Tuning a minibinder against a LytTR family regulator

The target is a LytTR family transcriptional regulator from an Acidobacteriota bacterium, and the sequence used here may be a single domain of it. Its binding site is a largely hydrophobic surface formed by strands, adjoining loops and the C-terminal helix.

Target sequence: MRRVLEEVRSAAAPPKYLKRLAVKNASHTFILQTDEIDWIGAAGNYVELHVGRETHLIRERLSHLEQKLDPEKFARVHRSTIVRVERIKTLHPLFNGDYLIVLHTGAKLNASRIYQEKLLSLLTE

The starting binder has 64 residues: HMSEDELYEAFELKFFKEYLKANGKEVGDVDLGDYDIKNFARFMKYKAEHPDEVEERFREFLAQ

Predicted structure:
């Protein structure tokens, strides 16, 4: 159902990157704009879409969602984490070369040095 | 008494201030909460490209 709804909404003139998601909970289906997302975390066969203080689950692989999102706006920063770059407030390097990302919302995300090249490139533009 | 992460953060701030000064930036008011994220990202890239300098500077910092 979720995939069919997405296909119908984008059939006439699909954007290059995903702009909207249908999210289903027990009571309702609603539309989430991808520009509302602060960060995305992996949770088994699901991803968590973090929007302010809210968290929404969809059945998806993190890597598959990464490919659909605008690479100028979203960066993979950990094997389990994608961040919205413009929501980043500060970075805090750790002794082991990994780093902590602090978002404007106060959320703190573990980021791996292995994934840092893309994020640092986007931040230095 | 001070954790390894706290010690590294103090070193990091000192090194970042020196990096800013070497690049012609004002350094008197800088702390981790008030820095320009673009300059800090450049600093992280500089460190990744100069690991021997980072190690040497950290060793010197610990010796103080």
């Amino acid at each position: 159902m979720r995939r069919v709804l997405e296909e119908v909404r984008s059939a006439a003139a699909p954007p290059k990157y995903l702009k909207r998601l249908a999210v289903k909970n027990a009571s309702h289906t609603f539309i989430l704009q991808t520009d509302e997302i602060d960060w995305i975390g992996a949770a088994g066969n699901y991803v968590e879409l973090h929007v302010g203080r809210e968290t929404h689950l969809i059945r998806e692989r993190l890597s598959h969602l990464e490919q659909k999102l605008d690479p100028e706006k979203f960066a993979r920063v950990h094997r389990s984490t994608i961040v919205r770059v413009e929501r980043i407030k500060t970075l805090h390097p750790l002794f082991n070369g990994d780093y902590l990302i602090v978002l404007h919302t106060g959320a703190k995300l573990n980021a791996s040095r292995i994934y840092q090249e893309k994020l640092l490139s986007l931040l230095t533009e | 008494h001070m954790s390894e992460d706290e010690l590294y953060e103090a070193f990091e701030l000192k090194f970042f201030k020196e990096y800013l000064k070497a690049n012609g930036k004002e350094v008197g008011d800088v702390d981790l909460g008030d820095y320009d994220i673009k300059n800090f990202a450049r600093f992280m890239k500089y460190k990744a490209e100069h690991p021997d300098e980072v190690e040497e500077r950290f060793r010197e910092f610990l010796a103080q």

All structures and binding effects here are model predictions, and experiments might show something different. Each variant is made from the parent sequence, meaning the best design so far, and compared with it. Substitutions are always in the binder.

Problem: Lys45, in the binder's second helix, rests against target Leu120. Does K45N make the binder stick better in the model?

Solution: No, predicted binding gets worse, and the parent sequence stays. The variant cannot be placed reliably on the target. Asparagine probably lacks the reach to cover Leu120, and it is also less suited to a helix.

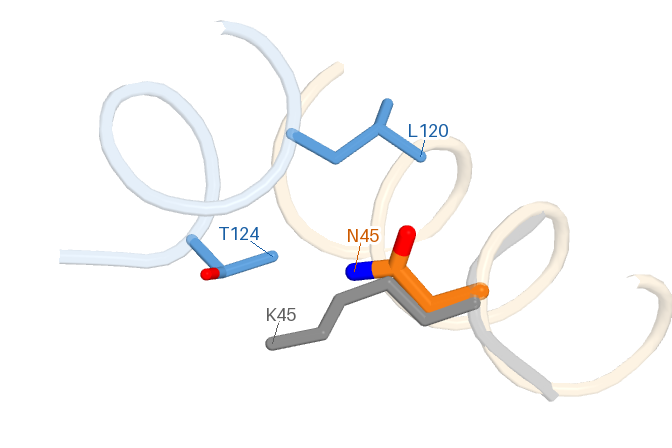
K45N is overlaid on the parent's pose near target Leu120 and Thr124, with the old side chain gray, the new one orange and target residues blue. Only one of the repeated predictions is pictured each time, with dashes for its possible hydrogen bonds; a bond that most other predictions lack is treated as absent in the text.

Problem: Binder Lys47, also in the second helix, only grazes target Pro93. True or false: K47F strengthens predicted binding.

Solution: False; modelled binding gets weaker, and the substitution is dropped. Aromatic rings can stack on proline, but this variant has no dependable pose. The ring may be too bulky here.

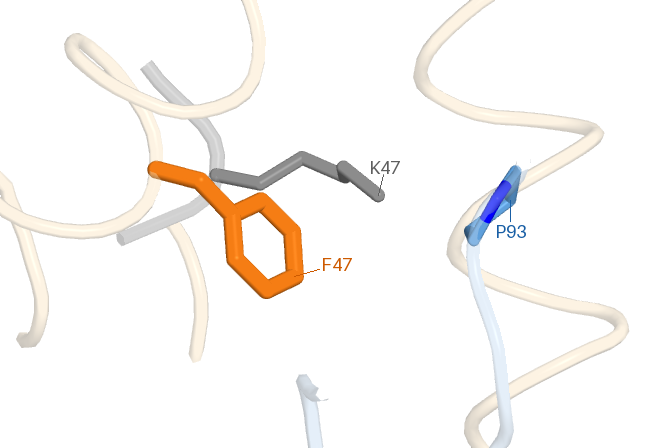
K47F is shown beside target Pro93.

Problem: Binder Ile37, early in the second helix, packs against target Leu123. Would I37Q help or hurt the modelled interaction?

Solution: It hurts, and the binder's placement is uncertain. A polar amide is probably a poor partner for the hydrophobic leucine, and Ile37 stays.

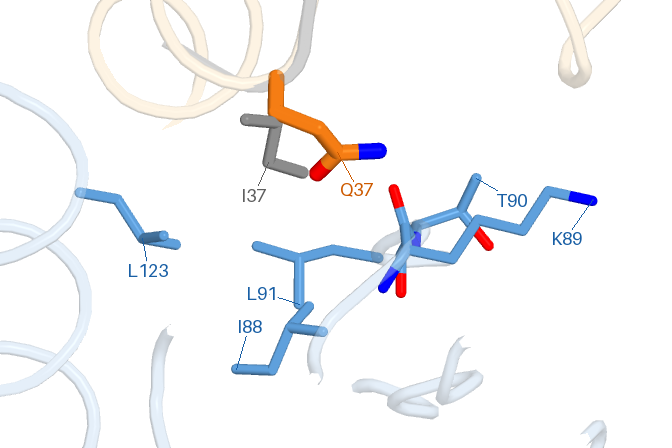
I37Q is overlaid on the parent's pose near target Ile88, Thr90, Leu91 and Leu123.

Problem: One turn along, binder Ala41 also touches target Leu123. Is A41G expected to enhance or reduce affinity?

Solution: It is expected to reduce it, so alanine stays. No clear binding geometry emerges. Glycine removes the contacting methyl group and tends to loosen helices, and either effect could explain the loss.

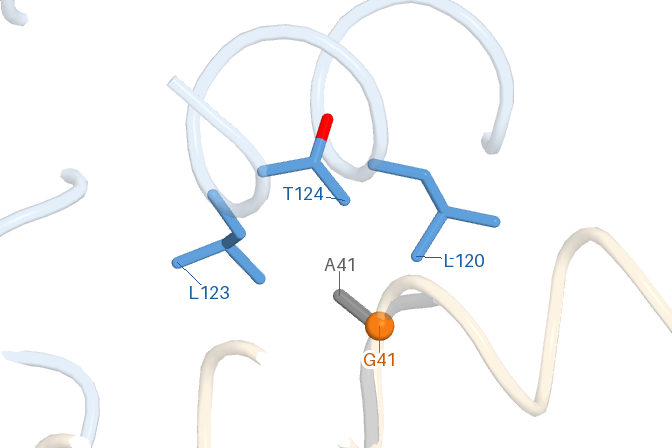
A41G is overlaid on the parent's pose near target Leu120, Leu123 and Thr124.

Problem: Glu9, in the binder's first helix, brushes target His92. Does E9D improve predicted binding?

Solution: No, it makes predicted binding worse and is discarded. The pose is unreliable, so new contacts cannot be read. Aspartate keeps the charge, which suggests that reach or helix stability matters here.

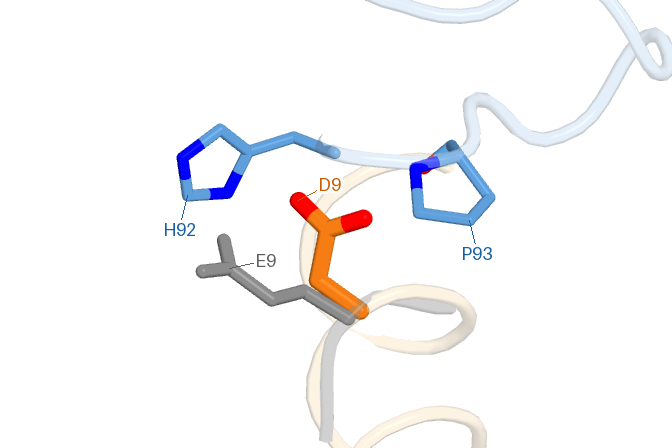
E9D is overlaid on the parent's pose near target His92 and Pro93.

Problem: Lys38, in the binder's second helix, lies against target Thr124 and hydrogen-bonds to the backbone of target Glu125. True or false: K38D strengthens binding in the model.

Solution: False; computed binding weakens, with no trustworthy pose, and lysine stays. An aspartate side chain cannot donate a hydrogen bond, and the target's acidic end may repel it.

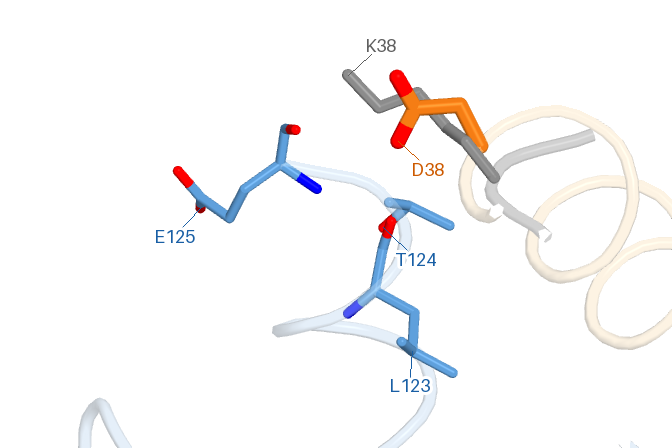
K38D is overlaid on the parent's pose near target Leu123, Thr124 and Glu125.

Problem: Return to binder Lys47 and its light contact with target Pro93. Would K47I help or hurt predicted binding?

Solution: It hurts, leaving the complex poorly defined. Both hydrophobic replacements lose to lysine, so its charge or flexibility may be useful here.

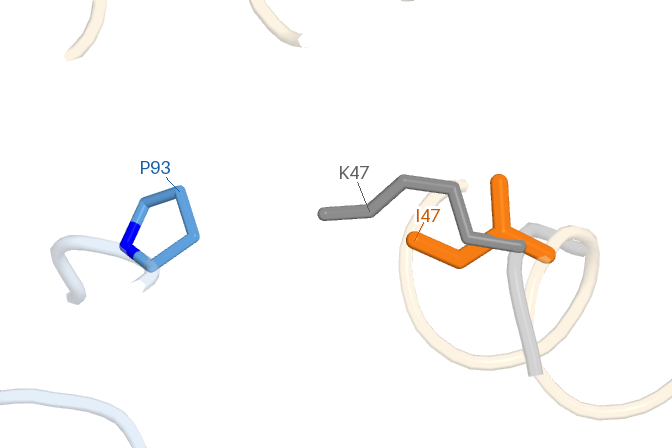
K47I is shown beside target Pro93.

Problem: In the binder's loop, Leu32 has no steady target contact, while Tyr35 hydrogen-bonds to the backbone of target Leu91. Binder Lys45 covers target Leu120. Are L32M, Y35L and K45G together expected to enhance or reduce affinity?

Solution: They are expected to reduce it, and none is kept. The model cannot settle on a pose. Losing the tyrosine hydroxyl and putting glycine in a helix are both plausible costs, but their effects cannot be separated.

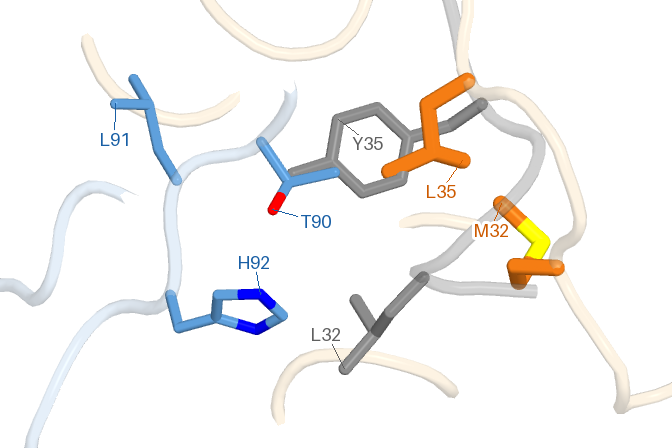
L32M and Y35L are overlaid on the parent's pose near target Thr90, Leu91 and His92.

Problem: Binder Tyr35 bonds to the target backbone, Met44 in the second helix nestles among target Leu91, Tyr99 and Leu120, and Phe58 in the third helix meets target Phe95. Do Y35H, M44F and F58Y together tighten predicted binding?

Solution: No, they worsen it, and all are dropped. Without a reliable pose, the cause is open. Histidine might fall short of the backbone, phenylalanine might crowd the space methionine fills, or the added hydroxyl might fit poorly.

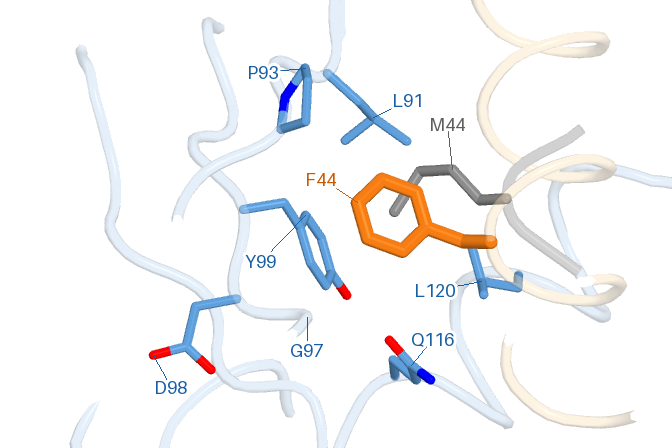
M44F is shown among target Leu91, Pro93, Tyr99, Gln116 and Leu120.

Problem: Binder Lys38 contacts target Thr124 and Glu125. True or false: K38L strengthens modelled binding.

Solution: False; predicted binding is weaker and the placement doubtful, so lysine remains. Leucine suits a helix and adds no negative charge, which suggests that both it and aspartate suffer from lacking lysine's amino group.

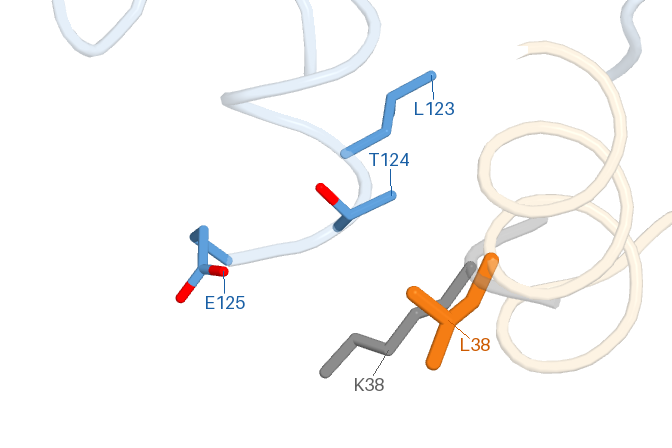
K38L is shown near target Leu123, Thr124 and Glu125.

Problem: Binder Ile37 sits against target Leu123. Would I37M help or hurt the computed interaction?

Solution: It hurts, no convincing pose appears, and isoleucine is retained. Methionine is hydrophobic yet loses as glutamine does, so isoleucine's compact, branched shape probably matters.

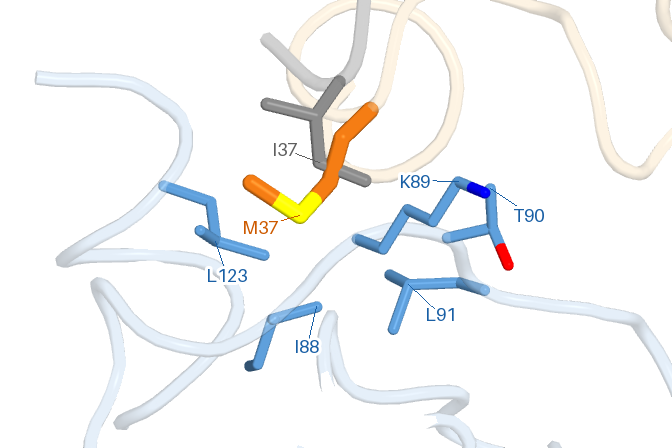
I37M is shown near target Ile88, Thr90, Leu91 and Leu123.

Problem: Tyr8, in the binder's first helix, leans on target Phe95. Is Y8H expected to enhance or reduce affinity?

Solution: It is expected to reduce it, and the starting design remains the parent sequence. The new contacts are uncertain, but a smaller, more polar ring probably covers Phe95 less well.

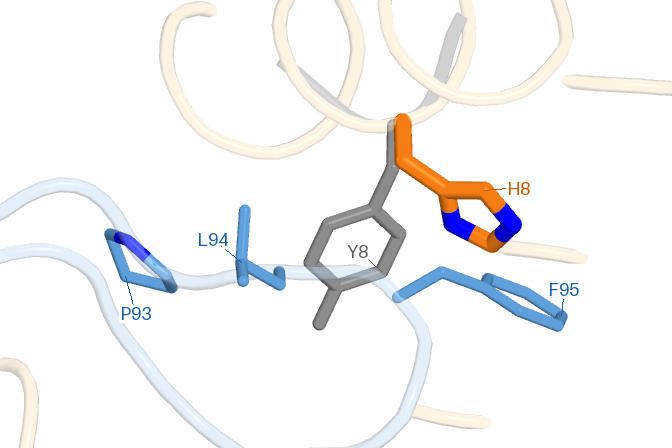
Y8H is overlaid on the parent's pose near target Pro93, Leu94 and Phe95.

Problem: Asp34, in the binder's loop, makes no lasting contact with the target. Does D34N make the binder stick better in the model?

Solution: Yes, predicted binding improves greatly, and this variant becomes the parent sequence. Asn34 has no steady target contact either, so direct contacts do not explain the gain. Removing a negative charge between binder Asp31 and Asp36 may help settle the loop that carries Tyr35.

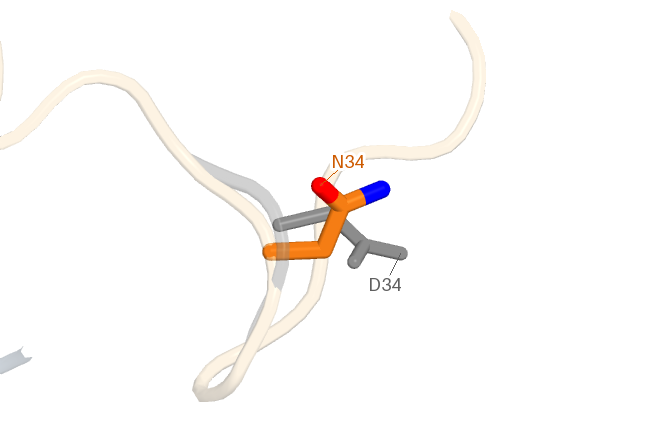
D34N is shown with no target residue close enough to draw.

Problem: In this parent sequence, binder Glu9 has no steady partner on the target. True or false: E9T strengthens predicted binding.

Solution: False; modelled binding weakens, and glutamate stays. Thr9 finds no partner either. Threonine and aspartate both favor helices less than glutamate does, which could account for both results at this position.

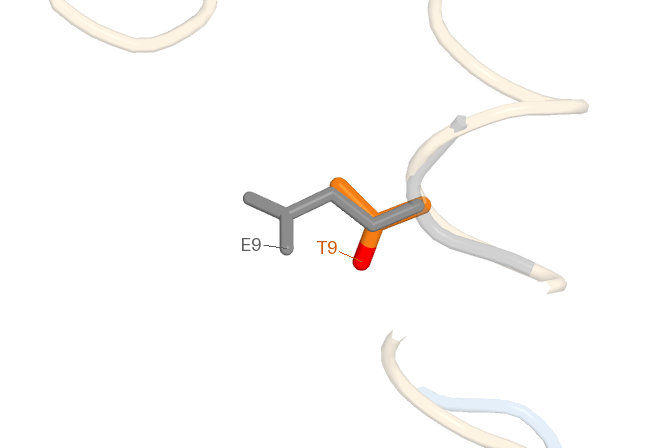
E9T is shown with no target residue in drawing range.

Problem: Leu32, in the binder's loop, now skims target Thr90 and His92. Would L32R help or hurt the modelled interaction?

Solution: It hurts and is not kept. Arg32 loses those contacts, although they are so light that they may not explain the result. A long, charged side chain might instead disturb the loop.

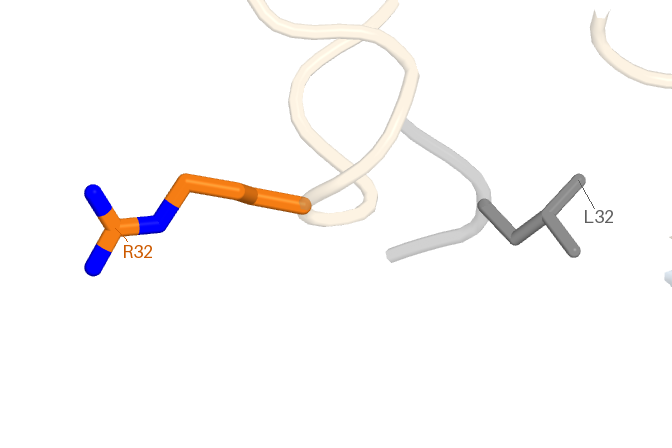
L32R is shown with the parent overlaid on the variant's pose and no target residue close enough to draw.

Problem: Tyr35, in the binder's loop, rests on target Thr90 and hydrogen-bonds to the backbone of target Leu91. Is Y35F expected to enhance or reduce affinity?

Solution: It is expected to reduce it sharply, and tyrosine stays. The variant has no dependable placement. Phenylalanine lacks only the hydroxyl, so the hydrogen bond to the target's strand is probably an important anchor. That also fits the losses of the variants containing Y35L and Y35H, though both carry other substitutions.

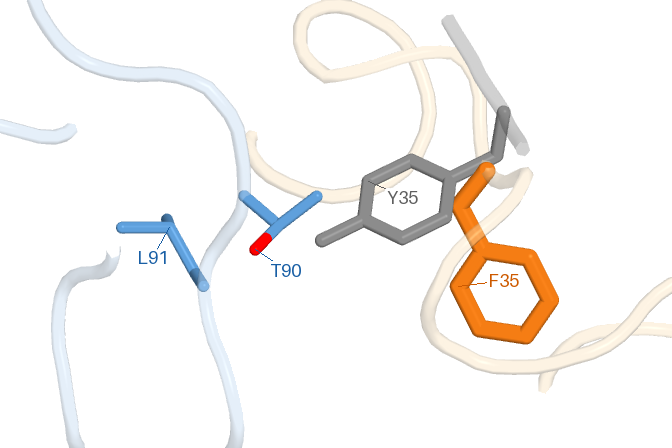
Y35F is shown beside target Thr90 and Leu91.

Problem: Glu12, in the binder's first helix, packs against target Pro93. Does E12I make the binder stick better in the model?

Solution: Yes, predicted binding improves, and E12I joins D34N in the parent sequence. Ile12 touches the same proline, whose nonpolar ring probably prefers a well-fitting hydrocarbon to a charged neighbor.

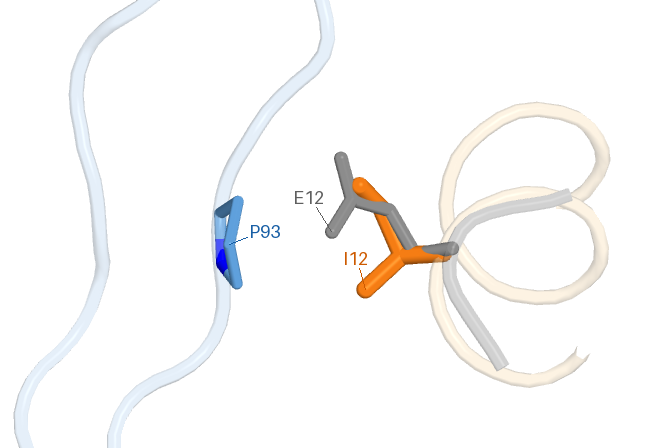
E12I is shown beside target Pro93.

Problem: Asp5, in the binder's first helix, hydrogen-bonds to the backbone of target Phe95. Binder Leu32 grazes target Thr90 and His92, and Phe40, in the binder's second helix, lies against target Leu91 and Pro93. True or false: D5Q, L32N and F40M together strengthen predicted binding.

Solution: True, modelled binding improves, and all three enter the parent sequence. Gln5 keeps the backbone bond and adds contact with target Leu94, Asn32 has no lasting partner, and Met40 packs against Leu91 alone. Glutamine's longer reach or methionine's flexibility may improve the fit, but no single substitution can be credited.

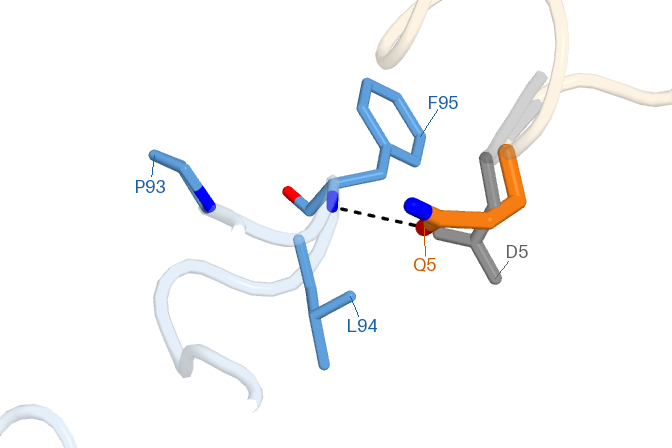
D5Q is shown near target Pro93, Leu94 and Phe95.

Problem: Binder Ile12 sits against target Pro93. Would I12L help or hurt the modelled interaction?

Solution: It hurts predicted binding badly, and isoleucine stays. Leu12 still touches Pro93, but binder Tyr8 loses its own contact with that proline. Leucine's different branching may shift the neighboring tyrosine, which suggests that shape matters here as well as hydrophobicity.

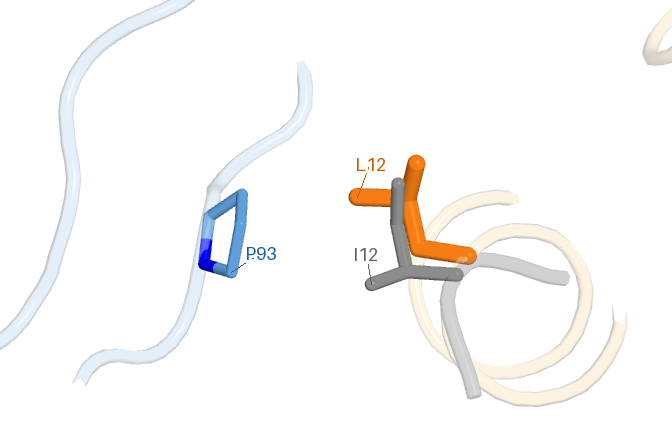
I12L is shown beside target Pro93.

The best design overall carries D5Q, E12I, L32N, D34N and F40M. It is predicted to bind far better than the starting design, and its interface is modelled with confidence.

Final sequence: HMSEQELYEAFILKFFKEYLKANGKEVGDVDNGNYDIKNMARFMKYKAEHPDEVEERFREFLAQ

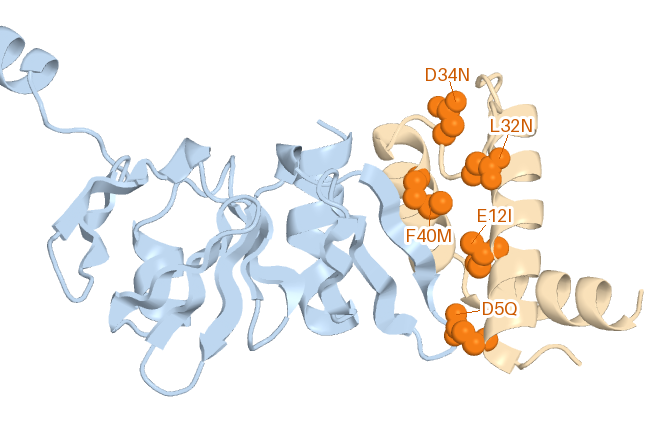
The whole final complex is shown with the target pale blue, the binder pale orange and the side chains that differ from the start as orange spheres.

The predictions favor a binder whose second helix covers the hydrophobic patch around target Leu91, Leu120 and Leu123, using branched Ile37, small Ala41, flexible Met40 and Met44, and the long chain of Lys45. Along target Pro93, Leu94 and Phe95, they favor a hydrogen-bonding side chain at binder position 5, the large aromatic ring of Tyr8 and isoleucine at position 12, with binder Glu4, Lys47 and Phe58 completing the contact. In the binder's loop, they favor Tyr35, whose hydroxyl can reach the target's backbone at Leu91, and neutral asparagine over aspartate at position 34.

The predictions argue against removing that hydroxyl, placing arginine at binder position 32, or putting weaker helix formers at positions 9, 41 and 45. They also argue against adding hydrophobicity for its own sake, since binder Lys38 and Lys47 fare better than the nonpolar replacements tried. Even where this target seems to want a nonpolar partner, shape counts: leucine at position 12 and methionine at position 37 are both predicted to be poorer choices than isoleucine.